The target is the protein ElaA. The site is a patch of β-sheet and its neighbouring loops, with a largely nonpolar centre and acidic side chains around the rim. Every structure and effect described here is a prediction, and none rests on a binding measurement.

Target sequence: MIDWQDLHNSELNVSQLYALLQLRCAVFVVEQNCPYQDIDGDDLVGENRHILGWQNGELVAYARILKSDDDLEPVVIGRVIVSKAWRGEKVGQQLMNKTLESCARYWPGKPIYLGAQAHLQNFYHSFGFTPVTEIYEEDGIPHIGMAREVIQA

Starting binder, a 67-residue minibinder: MIEVVFHGRRWWVILWEGRGPRRRRPSFILLIHLPPDATREEILRAARELFIRKGKYEEFLRFLREQ

Computed backbone of the complex, before any changes:
């Protein structure tokens, strides 16, 4: 059973912050063999939130939720990770459910954007995301921008 | 480059940034409430006002020039 946390960036302690950055580095930089600036300045600002999934004291799932002060900008979900050892255990589905619950709680009615790796389109479609861009490359990996609209006010 | 896409019930204004031939990614995404038959000029005017309000008008001009 995974222990889920939904934390405002100001609620992160040092151990939680270290763990999420370590997992992001392991997956996006090391595993994907892509040297880029993953720590981009958006982790500890504004109303941005972090979804952490823990198993036996280990961070095994993570997502970041960004929202600016501007009502004309969507909620942005990014940095969606399930650690390598836990893939195929429906952890990704739990992570997305927790992430979308957070978006609905804190930004009800706001559209959500996610830049998906292209091979995960069907996964995100199952949560109501549909394409809003063409396929593009980001750091050599094909992506597609996807949007989820909230139907009721 | 600035792309405008009517998706769902509003215009999505996507500002693309990248280097090299296939390295374009969205830098900004804005939601503009205008009718589906709004012109590109009307939509970009609304986006420009948002960038001015954010103090980022020079960035908006850069995206316009990168067509």

All changes are to the binder, and residues numbered 70 or higher belong to the target. The starting binder lays three strands across the site, while its helix meets the target's loop at Leu72 and Glu73. Each round modifies the best design so far.

The first round puts isoleucine in place of Arg9, leucine in place of Trp12, lysine in place of Arg25 and lysine in place of Leu30. Trp12, on the second strand, rests against Pro74, Pro111, Tyr113, Val132 and Ala147 and hydrogen-bonds to Glu149. Arg25 forms a salt bridge with Glu138, while Arg9 and Leu30 only graze the target. With these changes, the binder is predicted to bind far worse, and no reliable binding arrangement emerges. Losing the broad indole ring is a reasonable suspect, though it isn't tested alone.

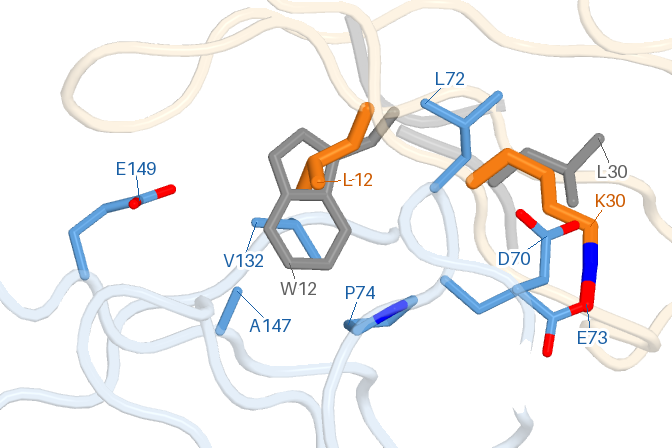
Leucine in place of Trp12 and lysine in place of Leu30 near the target's Leu72, Pro74, Val132 and Ala147, with old side chains gray, new ones orange and target residues blue. Dashes in these pictures mark polar contacts in a single prediction; a bond that most other predictions lack is treated as absent in the text.

Next comes phenylalanine in place of Trp16, a second-strand residue lying against Thr133 and Tyr136. For this variant, the modelled interface binds worse. Phenylalanine keeps both neighbours, and binder Glu3 gains a hydrogen bond to the Glu134 backbone, while Trp12 loses its bond to Glu149. These contacts don't clearly explain the drop.

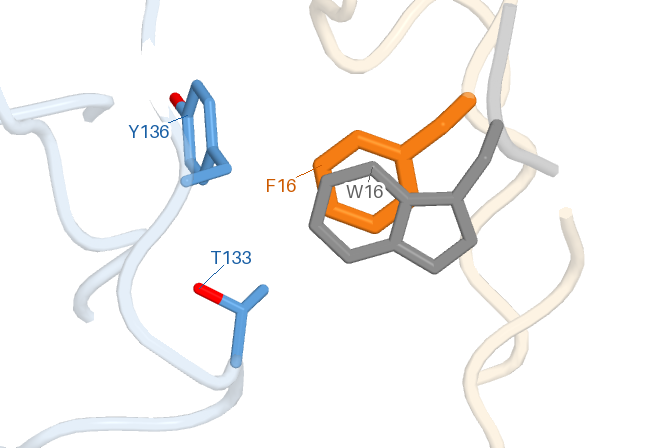
Phenylalanine in place of Trp16, with the target's Thr133 and Tyr136.

Round three combines proline in place of Gly8, valine in place of Ile29, methionine in place of Leu50 and tryptophan in place of Lys54. Gly8 skims Glu149, and Ile29 sits against Pro74 and Tyr113. On the helix, Leu50 touches Leu72 and Lys54 pairs with Glu73. This form is predicted to grip less tightly. Val29 and Met50 keep the same partners, Pro8 meets Glu149, and Trp54 lies against Glu73 and hydrogen-bonds to Asp70. Giving up a positive charge beside this acidic loop may contribute, as may the smaller valine.

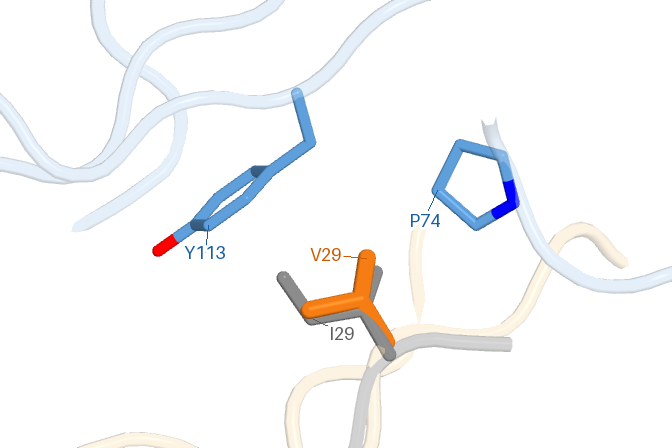
Valine in place of Ile29, with the target's Pro74 and Tyr113.

Round four tries tyrosine in place of Trp16, the neighbour of Thr133 and Tyr136. From what the model says, this likely has little effect on binding, so tryptophan stays. Tyrosine keeps only the Tyr136 contact. The Trp12 bond to Glu149 disappears again, so that loss alone is unlikely to explain the phenylalanine result. Perhaps this position favors a side chain with a polar group, which both tryptophan and tyrosine have.

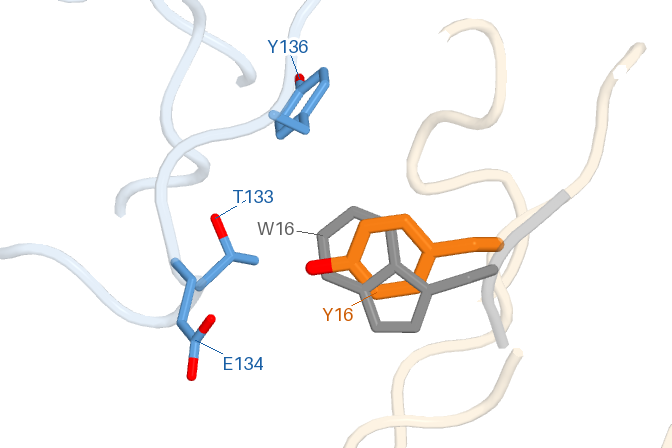
Tyrosine in place of Trp16, with the target's Thr133, Glu134 and Tyr136.

Round five has phenylalanine in place of both Arg9 and Arg25, and lysine in place of both Arg22 and Arg53. Of these, only Arg25 is firmly engaged, through its salt bridge to Glu138. Predicted binding is weaker than that of the best design so far. Phe9 settles against Ile151 and Lys53 pairs with Asp70, but Phe25 only brushes Tyr136 and Glu138. Removing two positive charges near an acidic rim could outweigh the gains.

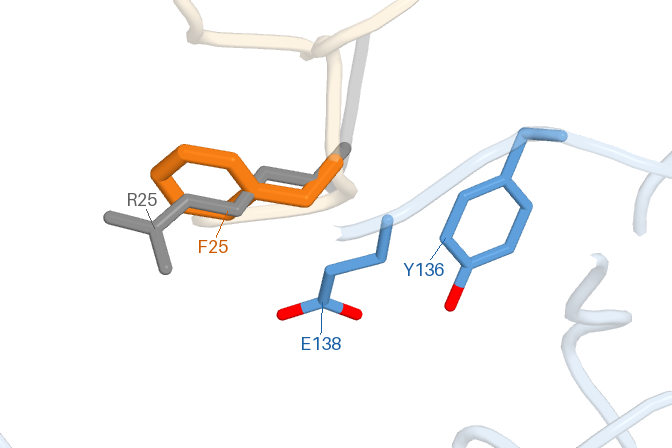
Phenylalanine in place of Arg25, with the target's Tyr136 and Glu138.

Round six introduces glutamine in place of both Arg9 and Arg23, histidine in place of Arg25 and asparagine in place of Leu31. Arg9 and Arg23 are peripheral, and Arg25 pairs with Glu138. Leu31, on the third strand, makes a backbone hydrogen bond with Leu72 and nestles among Leu72, Pro74 and Pro111. The binder is expected to bind about the same, and the changes are not kept. Asn31 retains the backbone bond and the Pro111 contact, and His25 still touches Glu138. The salt bridges from positions 25 and 10 both vanish, which suggests that neither is indispensable.

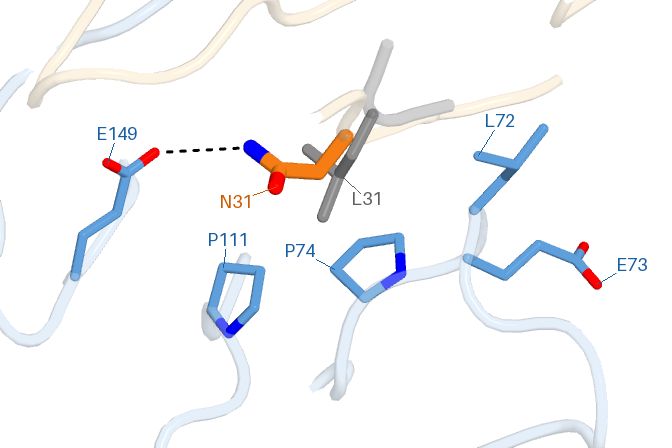
Asparagine in place of Leu31, with the target's Leu72, Glu73, Pro74 and Pro111.

Round seven uses tyrosine in place of Arg22, a loop residue with no lasting target contact. The computed interface binds much as before, and arginine stays. The ring only grazes Glu137, so it probably lies too far out to matter.

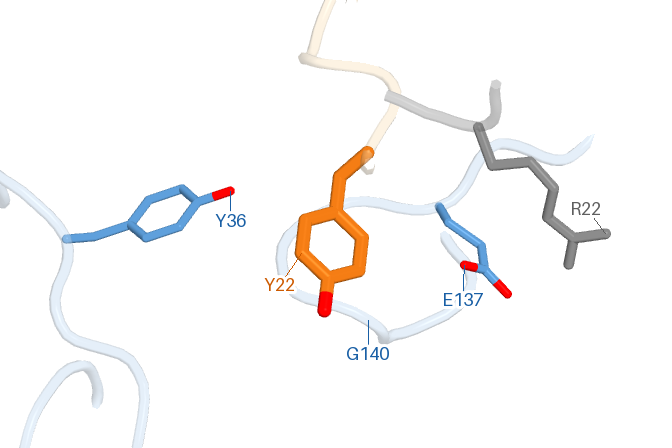
Tyrosine in place of Arg22, with the old binder overlaid on the new pose and the target's Tyr36, Glu137 and Gly140 drawn.

Round eight brings threonine in place of Val5, methionine in place of Trp12, leucine in place of Trp16 and valine in place of Leu31. Val5 is at the fringe of Val132, Trp12 covers the nonpolar centre, Trp16 meets Thr133 and Tyr136, and Leu31 lies by Leu72 and both prolines. This form is expected to grip far less tightly. Thr5 gains a hydrogen bond to the Val132 backbone, but Met12 reaches only Val132 and Ala147, Leu16 loses touch, and Val31 keeps its backbone bond without nestling against Leu72. Shrinking several side chains together probably leaves too much surface uncovered.

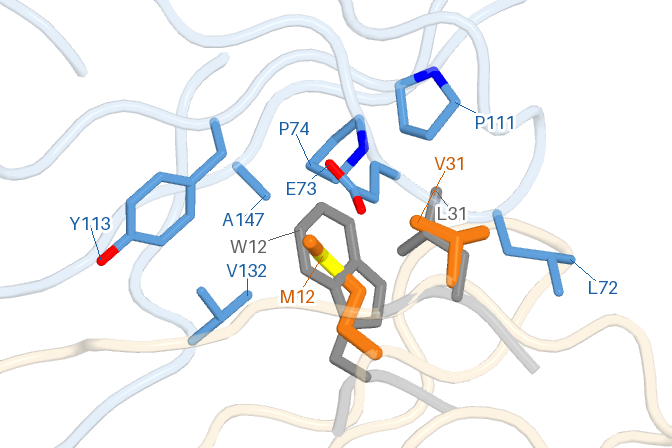
Methionine in place of Trp12 and valine in place of Leu31, with the target's Leu72, Pro74, Pro111, Tyr113, Val132 and Ala147.

Round nine tests glutamate in place of Leu31, among Leu72, Pro74 and Pro111. By the model's account, this likely diminishes binding. Glu31 keeps the backbone bond and even forms a salt bridge with Lys110, but its side chain leaves Leu72, and Ile29 loses Pro74. Since neutral asparagine was tolerated alongside other changes, the likely problem is a negative charge in a nonpolar spot beside an acidic loop.

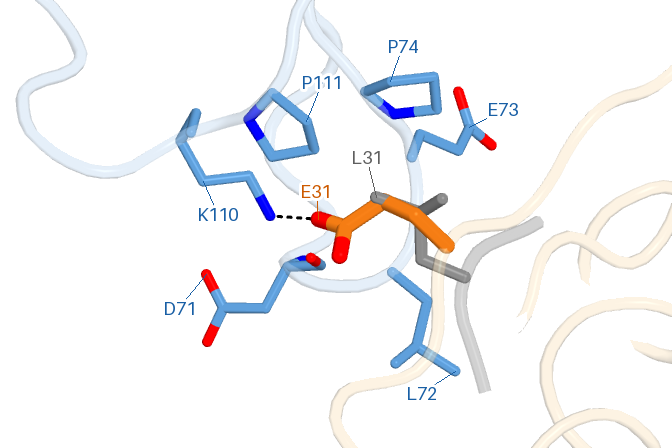
Glutamate in place of Leu31, with the target's Leu72, Pro74, Lys110 and Pro111.

Round ten places valine in place of Ile14, a second-strand residue in only light contact with Val132 and Thr133. Predicted binding is on par with the best design so far, which stands. Valine rests against Thr133, but trading one small branched side chain for another apparently buries little new surface.

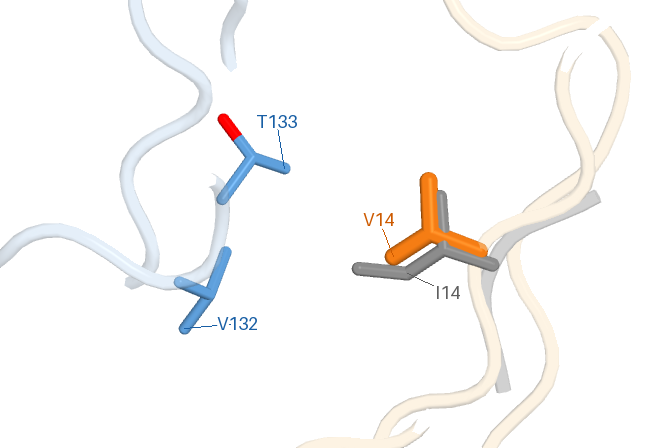
Valine in place of Ile14, with the target's Val132 and Thr133.

Round eleven puts phenylalanine in place of Ile14, again beside Val132 and Thr133. The binder is predicted to bind better, and this becomes the best design so far. The ring sits firmly against both residues and extends to Tyr113. It probably fills nonpolar space that isoleucine and valine are too short to reach.

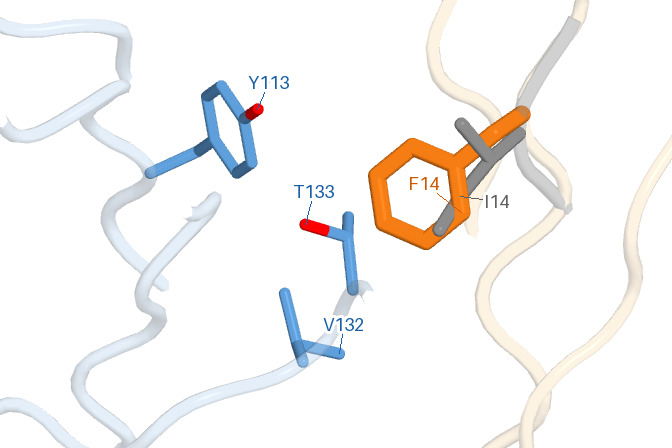
Phenylalanine in place of Ile14, with the target's Tyr113, Val132 and Thr133.

Round twelve combines tyrosine in place of Phe6, phenylalanine in place of His7, glutamine in place of Trp16 and tyrosine in place of Leu50. Phe6 makes no regular target contact, while His7, on the first strand, hydrogen-bonds to Thr130 and touches Val132 and Ala147. Trp16 meets Thr133 and Tyr136, and Leu50 meets Leu72. For this variant, the interface is predicted to bind better, and all four changes carry forward.

Phe7 trades the hydrogen bond for nonpolar contact across Thr130, Val132 and Ala147. Tyr50 keeps Leu72 and adds both contact and a hydrogen bond with Glu73. Tyr6 stays clear of the target and Gln16 only skims Tyr136, but binder Arg23 now lies along Glu134 and Tyr136, bonding backbone to backbone with Glu137. Any of these could contribute, and the credit can't be divided.

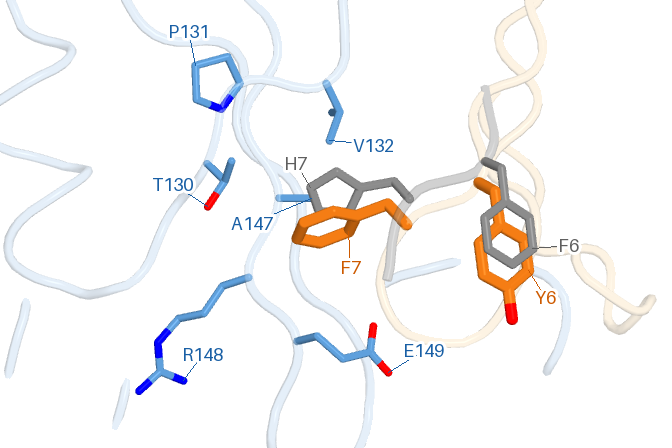
Phenylalanine in place of His7 and tyrosine in place of Phe6, with the target's Thr130, Pro131, Val132 and Ala147.

Round thirteen has tyrosine in place of Phe7, methionine in place of Phe14, asparagine in place of Arg23 and threonine in place of Leu30. Phe7 covers Thr130, Val132 and Ala147, and Phe14 covers Tyr113, Val132 and Thr133. Arg23 holds the Glu134 to Glu137 stretch, and Leu30 brushes Leu72. This form is predicted to grip far less tightly. Tyr7 extends to Arg148 and Glu149, and Thr30 bonds to the Leu72 backbone, but Met14 misses Tyr113 and Asn23 lets go. Those losses may dominate, or the added hydroxyl at position 7 may be poorly accommodated.

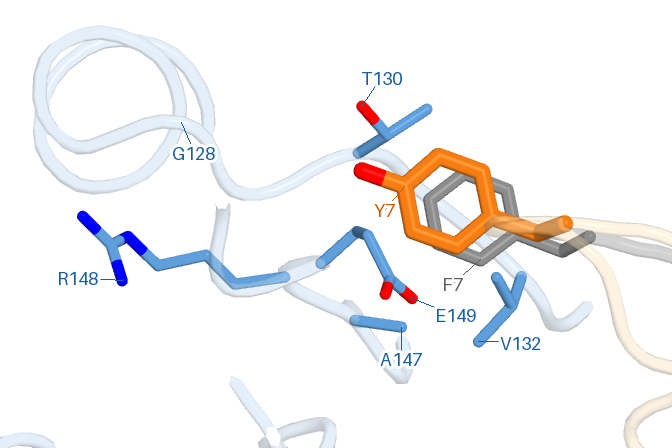
Tyrosine in place of Phe7, with the target's Thr130, Val132, Ala147, Arg148 and Glu149.

Round fourteen uses tryptophan in place of Val5, asparagine in place of Phe7, and tyrosine in place of both Arg23 and Leu31. Val5 grazes Val132, Phe7 lies over Val132 and its neighbours, Arg23 bonds with Glu137, and Leu31 adjoins Leu72 and the prolines. The model suggests a large loss of binding. Trp5 spreads over Val132 to Glu134, and Tyr31 reaches Asp71 and Glu73. However, Asn7 gives up Thr130 and Ala147 for a hydrogen bond to Glu149, Tyr23 hardly engages, and Arg25 and Pro26 lose Tyr136. Added bulk at the edges seemingly cannot make up for these losses.

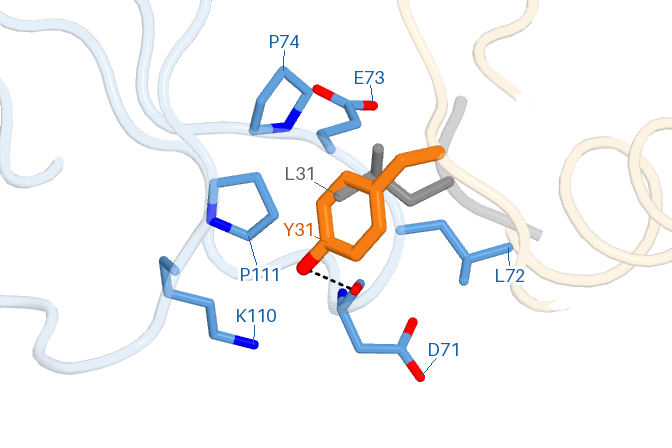
Tyrosine in place of Leu31, with the target's Asp71, Leu72, Glu73, Pro74 and Pro111.

Round fifteen tries tyrosine in place of Phe7, methionine in place of Phe14, leucine in place of Arg25 and tryptophan in place of Arg53. The phenylalanines flank Val132, while Arg25 and Arg53 now pair with Glu138 and Asp70 respectively. Computed binding is far weaker than that of the best design so far. Leu25 and Trp53 find no stable partners, Arg23 detaches, and Met14 again misses Tyr113. Sharing Tyr7 and Met14 with round thirteen casts suspicion on that pair, though the lost salt bridges may add to the cost.

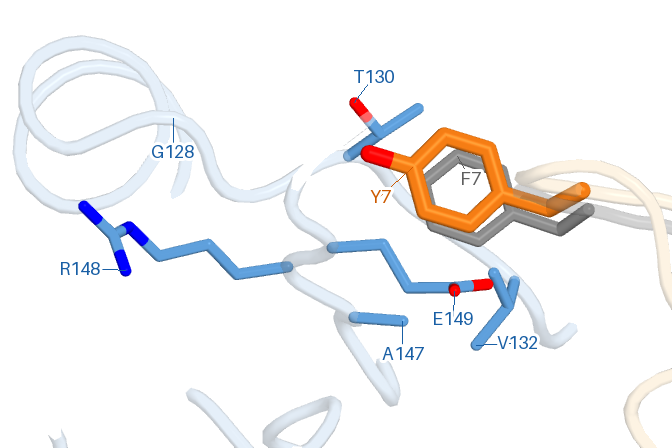
Tyrosine in place of Phe7, with the target's Gly128, Thr130, Val132, Ala147 and Glu149.

Round sixteen brings glycine in place of Phe14, asparagine in place of both Gln16 and Arg23, and phenylalanine in place of Leu31. Phe14 spans Tyr113, Val132 and Thr133, Gln16 and Arg23 lie by Tyr136, and Leu31 sits against Leu72 and the prolines. The binder is expected to bind far worse. Phe31 adds Asp71 and Glu73, and Asn23 keeps the Glu137 backbone bond, but Gly14 and Asn16 lose contact. Glycine likely leaves a hollow where the ring was, and it also tends to destabilize β-strands.

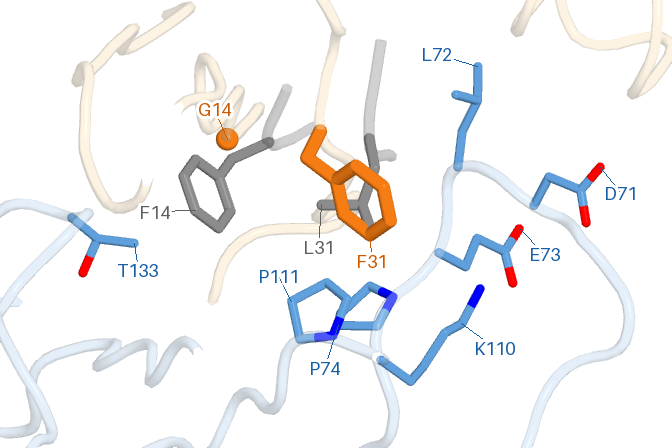
Phenylalanine in place of Leu31 and glycine in place of Phe14, with the target's Leu72, Pro74, Pro111 and Thr133.

Round seventeen puts glutamine in place of Trp12, proline in place of Arg23, arginine in place of Ile29 and arginine in place of Lys54. Trp12 and Ile29 share Pro74 and Tyr113, Arg23 bonds to the Glu137 backbone, and Lys54 pairs with Asp70 and Glu73. The interface is predicted to bind far worse, with no dependable placement of the binder. There are no new contacts to interpret, but polar and charged groups probably suit the nonpolar centre poorly, and proline has no backbone NH to donate.

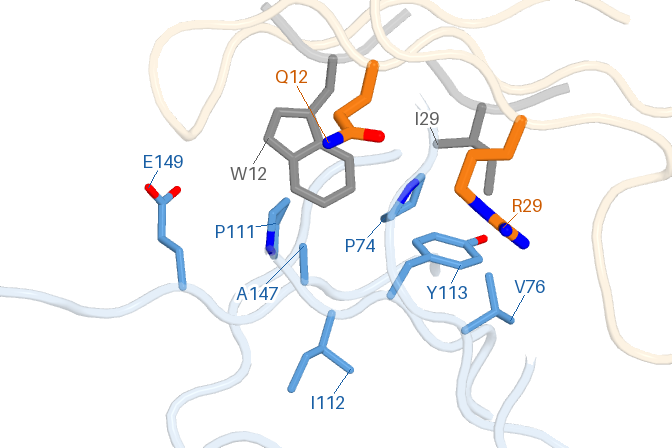
Arginine in place of Ile29 and glutamine in place of Trp12, with the target's Pro74, Pro111, Tyr113 and Ala147.

Round eighteen combines serine in place of Arg10, methionine in place of both Trp12 and Arg53, and valine in place of Lys54. Arg10 touches Pro111 and pairs with Glu149, Trp12 covers both prolines, Tyr113 and Ala147, and Arg53 and Lys54 hold the acidic loop. This form is expected to grip far less tightly. Met12 contacts Tyr113, Val132 and Ala147 but neither proline, and the salt bridges from positions 10, 53 and 54 are gone. Thinner central coverage and lost charge pairing may both contribute.

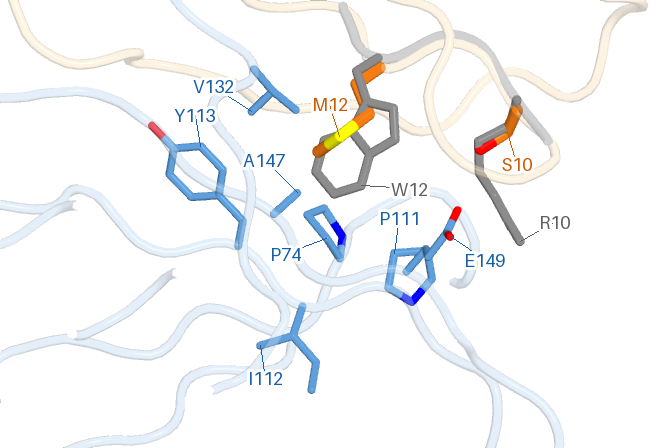
Methionine in place of Trp12 and serine in place of Arg10, with the target's Pro74, Pro111, Tyr113, Ala147 and Glu149.

Round nineteen tests tyrosine in place of Phe28, a third-strand residue with no sustained target contact. According to the model, this likely leaves binding about the same, and phenylalanine stays. Tyrosine doesn't engage the target either, so its hydroxyl presumably has little to add.

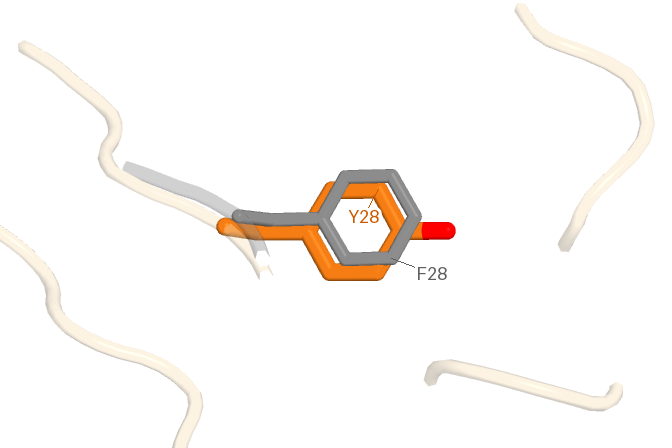
Tyrosine in place of Phe28, with no target residue near enough to be drawn.

The best design overall is the one from round twelve, carrying Tyr6, Phe7, Phe14, Gln16 and Tyr50. It is predicted to bind better than the starting binder, and its interface is modelled with confidence.

Final sequence: MIEVVYFGRRWWVFLQEGRGPRRRRPSFILLIHLPPDATREEILRAAREYFIRKGKYEEFLRFLREQ

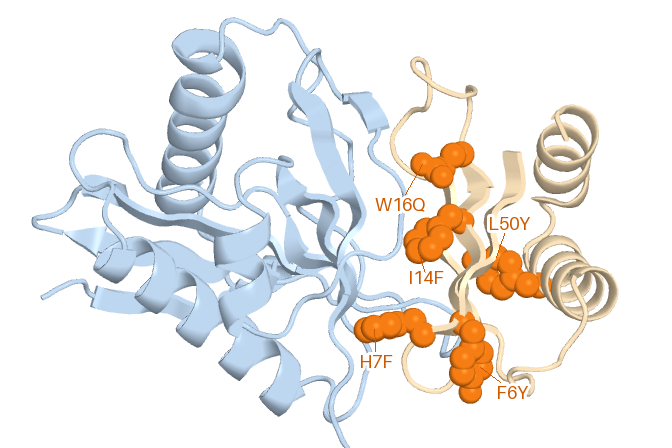
The whole final complex, with the target pale blue, the binder pale orange and side chains that differ from the start shown as orange spheres.

For this target, the predictions favor a row of aromatic binder side chains across the nonpolar centre: Phe7 over Thr130, Val132 and Ala147, Trp12 over Pro74, Pro111 and Tyr113, and Phe14 between Tyr113, Val132 and Thr133. Only Phe14 shows its benefit as a single change, although every variant lacking Trp12 fares far worse. Nonpolar Ile29 and Leu31 complete the patch, with the backbone of position 31 bonded to Leu72.

Around the rim, the favored design sets Tyr50 against Leu72 and Glu73, and Arg23 along Glu134 to Glu137. It also places positive charges opposite the target's acids: Arg10 at Glu149, Arg25 at Glu138, and Arg53 and Lys54 at Asp70 and Glu73. Some of these bridges appear dispensable, and positions 22 and 28 tolerate tyrosine without gain.

The predictions argue against negative charge at position 31 and phenylalanine at position 16. With less certainty, because the changes come in groups, they also disfavor shrinking the central rings, making positions 7, 12 or 29 more polar, and stripping positive charge from the helix beside the acidic loop.